# Design review: a minibinder against LolB

A tryptophan on one strand of the target marked this site, flanked by an apolar patch and, beyond it, a strand bearing charged side chains. The target was the outer-membrane lipoprotein LolB from Thioalkalivibrio, and the binder had 70 residues.

Target sequence: MRSMVTVMRGARRAALVLTVLTLAACAARPPAPVVEDAPDAFEAHRALVQRLDPWSLTGRLALDADGQQWHTNVRWRQSGEAFDIRLFGPFGRDAGHVQGDEHGAMLRSSDGERFAADDVDRLVADVLGWRLPVSGMRYWVTGLPAPGTPYRPQYDDAGRLARLEQSGWTVEFQRYRNSPAPALPDRLDLTYDDIRLRVLVDQWNVTP

Starting binder: QKRPSVVYRVDDDEGGPSLDEILARLREANALDPDADYIRINDEITLRRFRRSSAVTRALRDALFGRRRR

Computed backbone of the complex, before any changes:
Amino acid sequence: MRSMVTVMRGARRAALVLTVLTLAACAARPPAPVVEDAPDAFEAHRALVQRLDPWSLTGRLALDADGQQWHTNVRWRQSGEAFDIRLFGPFGRDAGHVQGDEHGAMLRSSDGERFAADDVDRLVADVLGWRLPVSGMRYWVTGLPAPGTPYRPQYDDAGRLARLEQSGWTVEFQRYRNSPAPALPDRLDLTYDDIRLRVLVDQWNVTP
Amino acid sequence: QKRPSVVYRVDDDEGGPSLDEILARLREANALDPDADYIRINDEITLRRFRRSSAVTRALRDALFGRRRR
């Protein structure tokens, strides 16, 4: 009689200790890693997208900042590190031109004002007064994180980015166009503090 | 990481030096003095350090981006 009671009390204590240890381990687990192993589907998708060079897009940018809203039409051509971004004002006239490469950039307004810097993000920040993420956007518009900078991804059921936090920006990939392959985003919402930038891609041109 | 970048205004009208000329000279000048107030492109054309101005910034925002009133 004593032996059976003692064994049952010992088993309860061992079960409680094991239960507490497992609960503590689960509670100590971090929620989501900053950068985790990407799904195999994303790695396959990334490999296809990275081979798209050169590419171009046409679309629209909408910016909410400083309690005001701005809109422009855009044509963007990317070839390796070289970029050519043309902006069109509300009446369809050529409003500006931002072009450059890994060595620097130049911004030209329709009035012929020209500004140059060795960093496109600095150029835009000083000239326009907004910290727009031009160097990151060349990757984000294709559905990829920018290289060389930490990020936090969330993936959709197809293994593509649904949401990305990088360089202080939150990027939401609201819609993908699935044809032609590979799938490319056609609506992005970017936020940083009270700045909201919306990108609508009307057409991707990706030559096979 | 990156060095602080300086933004320059190009001191000519349309038809001046090409993008490649400007960027090549900017790289050369930044290697010697990354904080210069002036960079000479050639005998007639100088890059001048751009200092932020809220009036210039507003004009450029309006030129590059259409504004809608709320």

That tryptophan was the target's W70, met by the binder's second helix. The binder's first strand paired with target R114 and A116, and its first helix lay near target M106. All structures and binding outcomes here were computed, and none was checked by experiment.

## 1. V6I and V10P

Given V6I in a loop and V10P in the first strand, the model expected weaker binding. Binder I6 gained contact with target A116, but P10 lost its backbone hydrogen bond with target R114, and binder Y8 took up that pairing. Proline lacks an amide hydrogen, so disturbed strand pairing was a plausible cause, though neither edit was tested alone.

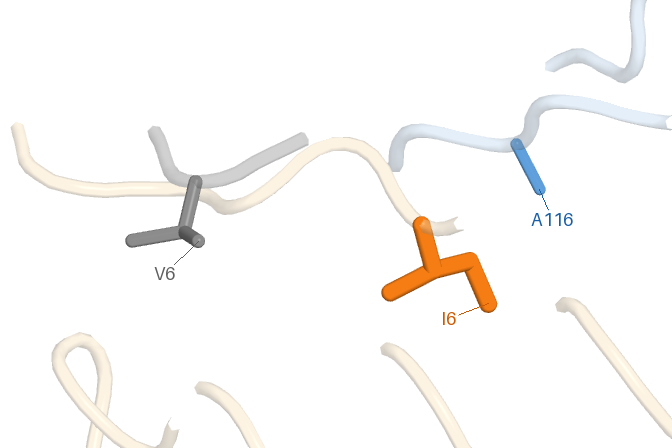
V6I beside target A116, with the old binder laid onto the new pose, the old side chain gray, the new one orange and target residues blue. Dashes in these pictures mark polar contacts in a single prediction; the text counts only contacts that most of the models share.

## 2. L64V

With L64V in the second helix, predicted binding went up. Leucine had rested against target L87, G96, L107 and L128. Valine kept G96 and L128, reached S109 and formed a backbone hydrogen bond with G96, while binder A63 paired with target S110. The shorter side chain probably let the backbones approach more closely. The edit was kept.

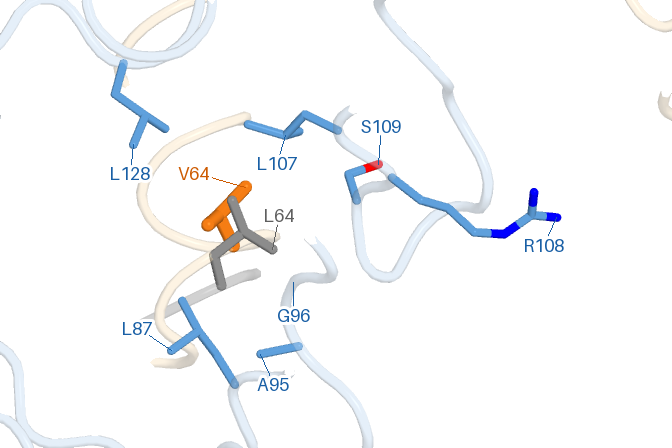
L64V among target L87, G96, L107, S109 and L128.

## 3. L23F, R61L and F65Y

The candidate with L23F, R61L and F65Y was predicted to bind far less tightly than the best design so far, and no reliable pose emerged. In the first helix, L23 had lain against target G104 and A105. In the second, R61 had formed a salt bridge with target D66, and F65 had filled the patch around target W70 and W130. Crowding, lost charge or a buried hydroxyl could each have been responsible.

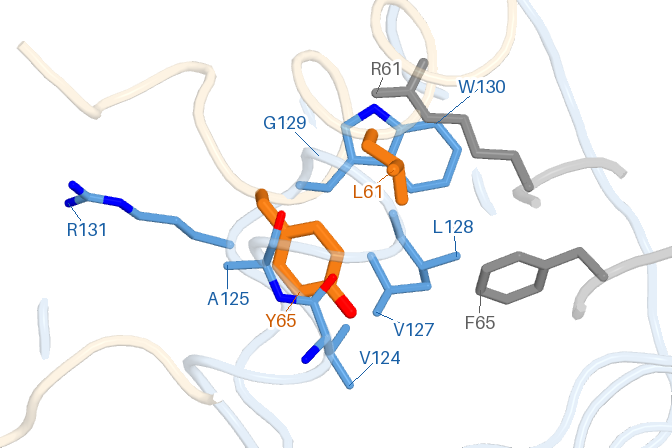
F65Y and R61L, laid onto the earlier design's pose, near target V127, L128, G129 and W130.

## 4. Y8V and L23S

For Y8V with L23S, the model expected much weaker binding. Binder V8 kept the strand's backbone bond with target A116. S23, however, left target G104 and A105 for H103, and other contacts along the first helix shifted. Losing leucine's apolar bulk may have unseated that helix, but Y8V could also have contributed.

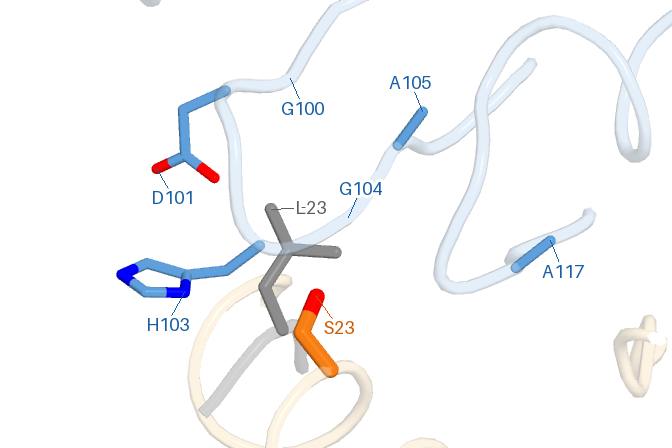
L23S near target H103, G104 and A105.

## 5. P17A and A59R

Making P17A and A59R raised predicted binding. Loop residue 17 bonded to target R114 through its backbone both before and after. In the second helix, A59 had lacked a stable partner, whereas R59 formed salt bridges with target D111 and E113. Charge pairing was the likelier explanation, although the edits were not separated. Both were carried forward.

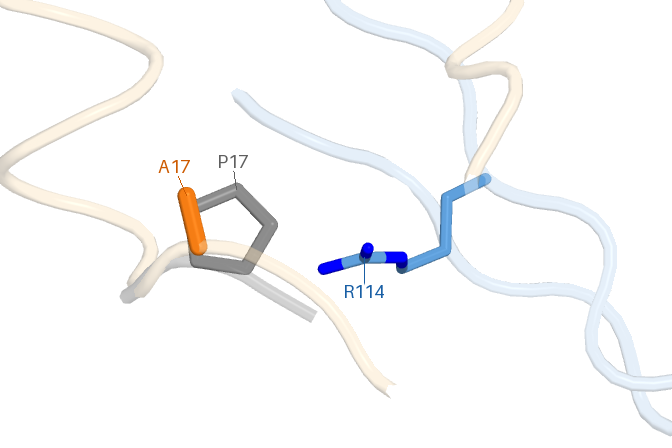
P17A beside target R114.

## 6. L19D

The L19D candidate was predicted to bind more tightly than the best design so far. Leucine in the first helix had leaned on target Q99 and M106. Aspartate kept the M106 contact, hydrogen-bonded to Q99 and formed salt bridges with target R108 and R114, apparently suiting this basic surface better. Binder V10, I22 and L23 also settled against M106. The edit was retained.

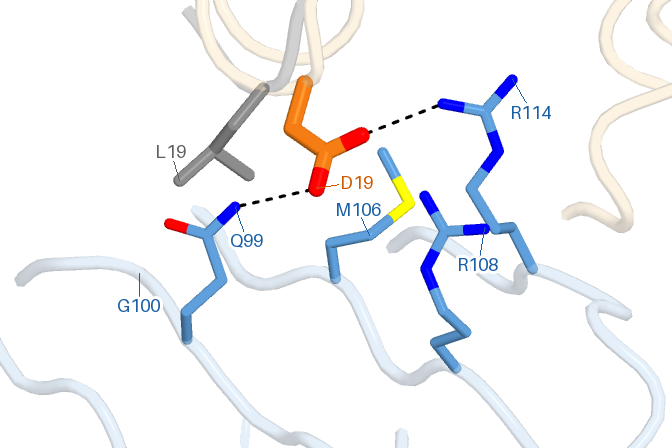
L19D among target Q99, M106, R108 and R114.

## 7. A63S

Given A63S in the second helix, the model expected essentially unaltered binding. Serine touched target S109 and preserved the backbone bonds to S110, but its hydroxyl gained no evident partner. The edit was not kept.

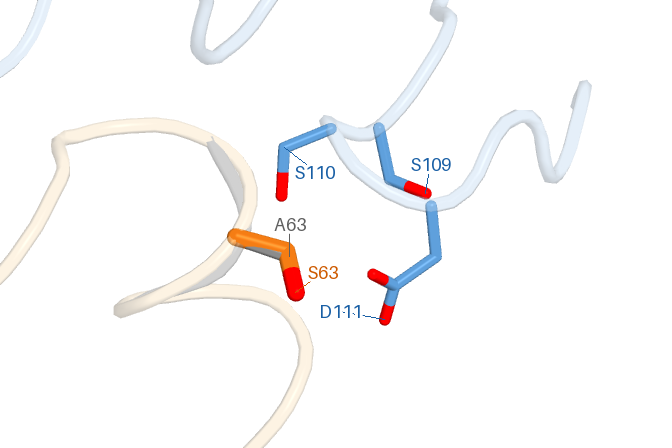
A63S beside target S109, S110 and D111.

## 8. V6A, I22Y and D62A

With V6A, I22Y and D62A, predicted binding fell sharply. Binder position 6 still only grazed the target, Y22 touched target M106 as isoleucine had, and A62 lost the hydrogen bond to target W70. Binder L23 also lost M106, so tyrosine may have crowded the first helix, but the contacts did not settle the cause.

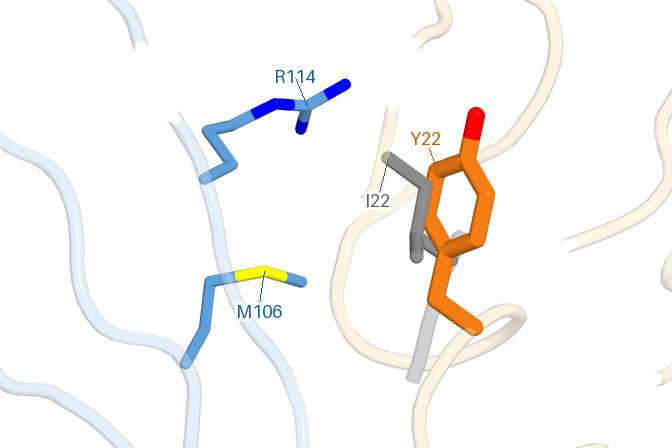
I22Y near target M106 and R114.

## 9. R27A, E44T and T57I

The candidate carrying R27A, E44T and T57I was predicted to bind about as tightly as the best design so far. A27 gave up target H103, loop position 44 remained without a steady partner, and I57 in the second helix added target G129 to its L128 contact. These changes were either minor or offsetting, and none was kept.

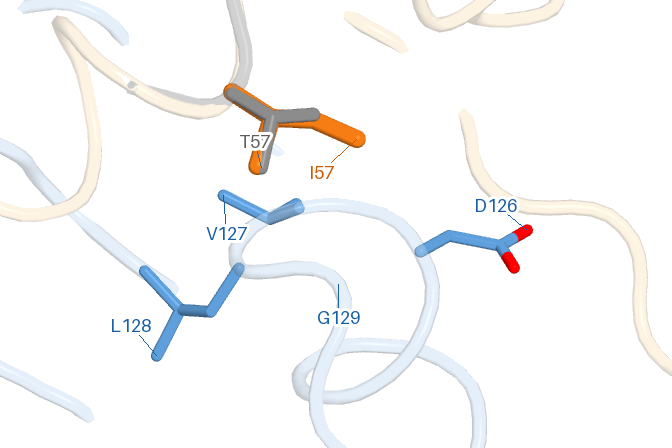
T57I beside target L128 and G129.

## 10. T57H and D62A

For T57H with D62A, the model expected much the same binding. Binder H57 hydrogen-bonded to the backbone of target D126 and reached G129, while A62 again lost its bond to target W70. This made D62A alone a less likely explanation for candidate 8. Neither edit was adopted.

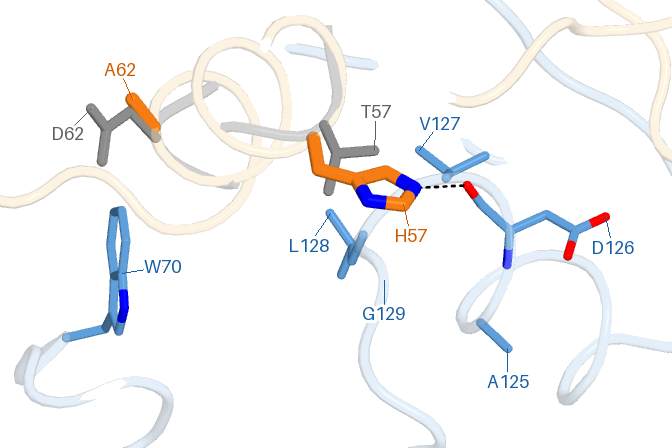
T57H and D62A with target W70, D126, L128 and G129.

## 11. L60G and R69H

Making L60G and R69H lowered predicted binding. In the binder's tail, H69 kept arginine's contacts with target Q69 and H71. In the second helix, glycine surrendered leucine's packing against target F115 and V127. Lost apolar contact and a more flexible helix were the probable costs, though L60G was not isolated.

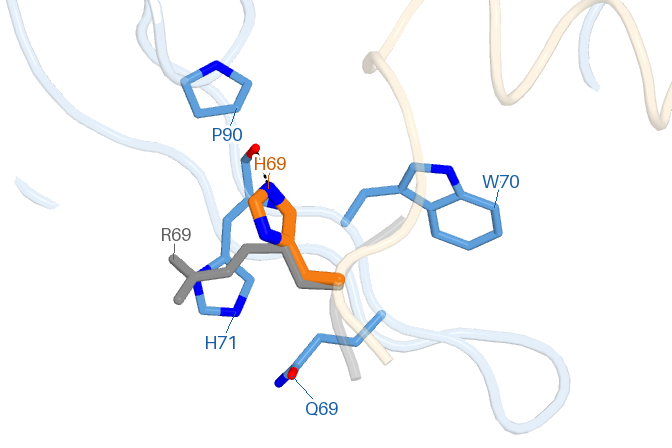
R69H near target Q69, W70 and H71.

## 12. T57H

The candidate with T57H alone was predicted to match the best design so far, and was set aside. Histidine again bonded to the backbone of target D126, while binder R52 lost target G129 and came near the like-charged R122. The resemblance to candidate 10 suggested that D62A had cost little there.

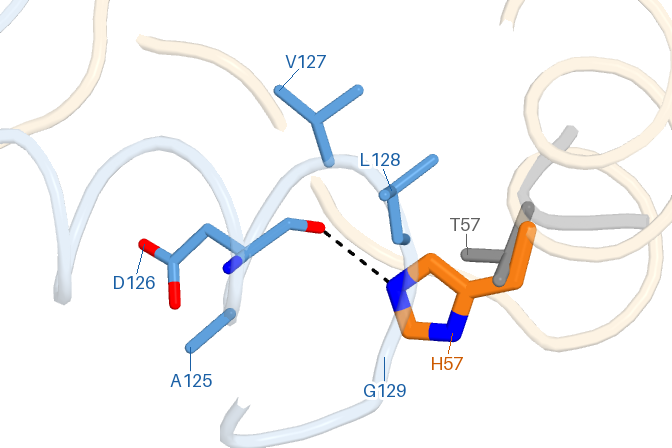
T57H beside target D126, L128 and G129.

## 13. R68P

Given R68P in the tail, the model expected little change in binding. Proline still touched target Q68 and W70 but lost the hydrogen bond to Q68 and the contact with Q69. Those arginine contacts seemed dispensable. The edit was not kept.

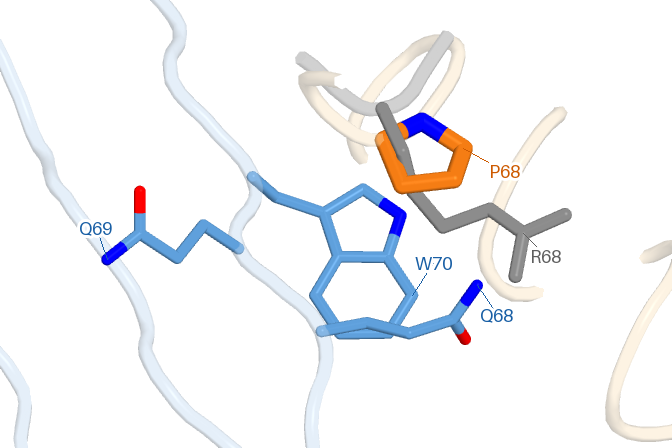
R68P beside target Q68, Q69 and W70.

## 14. F65L

With F65L in the second helix, predicted binding stayed about level. Leucine lost target L63, L87, L128 and L132 but held W70, W130 and the backbone bond to T72. A smaller apolar group appeared sufficient beside the tryptophans. The best design so far stood.

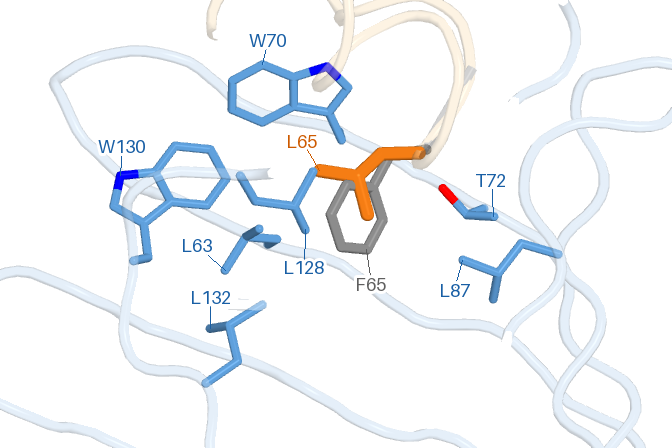
F65L among target L63, W70, L87, L128 and W130.

## 15. D13P, F65L and R67P

The candidate combining D13P, F65L and R67P was predicted to bind more tightly than the best design so far. Loop position 13 had no lasting target contact either way, and L65 behaved as in candidate 14. P67 rested on target P90, which arginine had only brushed. Since F65L alone had been neutral, the gain probably involved one or both prolines, perhaps by stiffening loops. All three edits were kept.

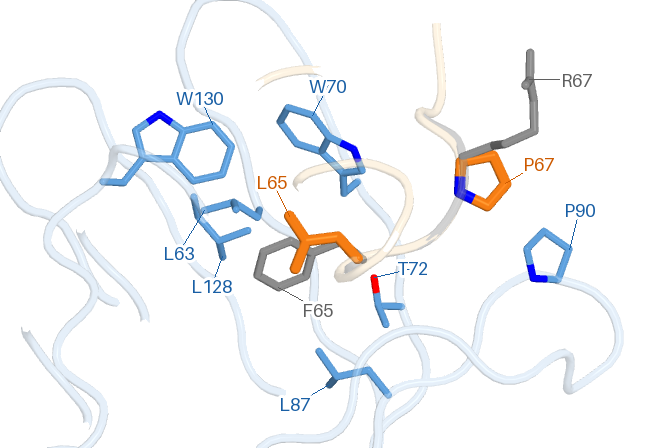
F65L and R67P with target W70, P90 and W130.

## 16. Y8F

For Y8F in the first strand, the model expected weaker binding. The backbone bond with target A116 survived, while binder N30 lost its hydrogen bond to target D118. The hydroxyl may have helped organize the binder, but the contacts did not show how. The edit was dropped.

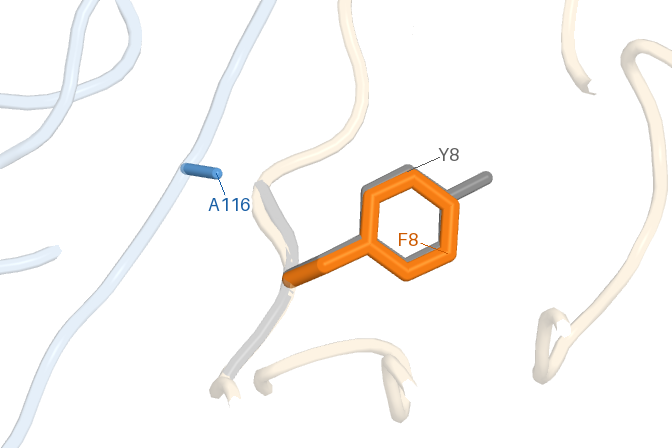
Y8F beside target A116.

## The resulting design

Candidate 15 was the best overall, with a confidently modelled interface and much stronger predicted binding than the start. It carried D13P, P17A, L19D, A59R, L64V, F65L and R67P.

Final binder: QKRPSVVYRVDDPEGGASDDEILARLREANALDPDADYIRINDEITLRRFRRSSAVTRRLRDAVLGPRRR

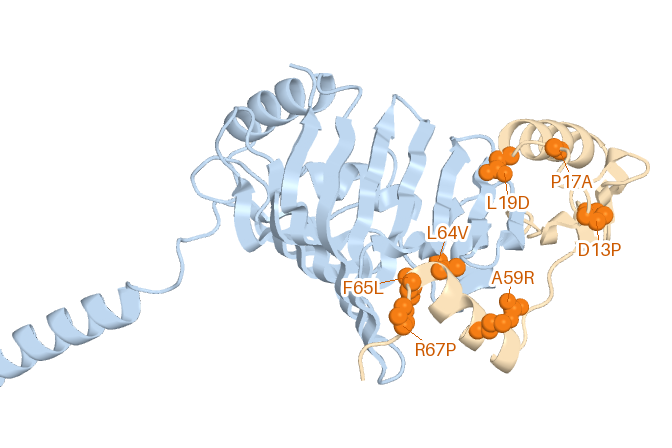
The final complex, with the target pale blue, the binder pale orange and side chains that differ from the start as orange spheres.

## What the predictions favored

The predictions favored a binder strand paired with target R114 and A116, with tyrosine at 8 and no proline at 10. They preferred aspartate at binder 19, facing target R108 and R114. Arginines at binder 59 and 61 met target E113 and D66, though neither was tested alone.

Apolar packing came from binder I22 and L23 near target M106, L60 against target F115 and V127, and leucine or phenylalanine at 65 beside target W70 and W130. At binder 64, valine was preferred to leucine. Prolines at 13 and 67 helped as part of a combination, while positions 57, 62, 63 and 68 tolerated the substitutions tried in at least one setting.

The edits to approach cautiously, all tested only in combinations with weaker predicted binding, were replacing L23 or R61, putting tyrosine at 22 or 65, and reducing L60 to glycine.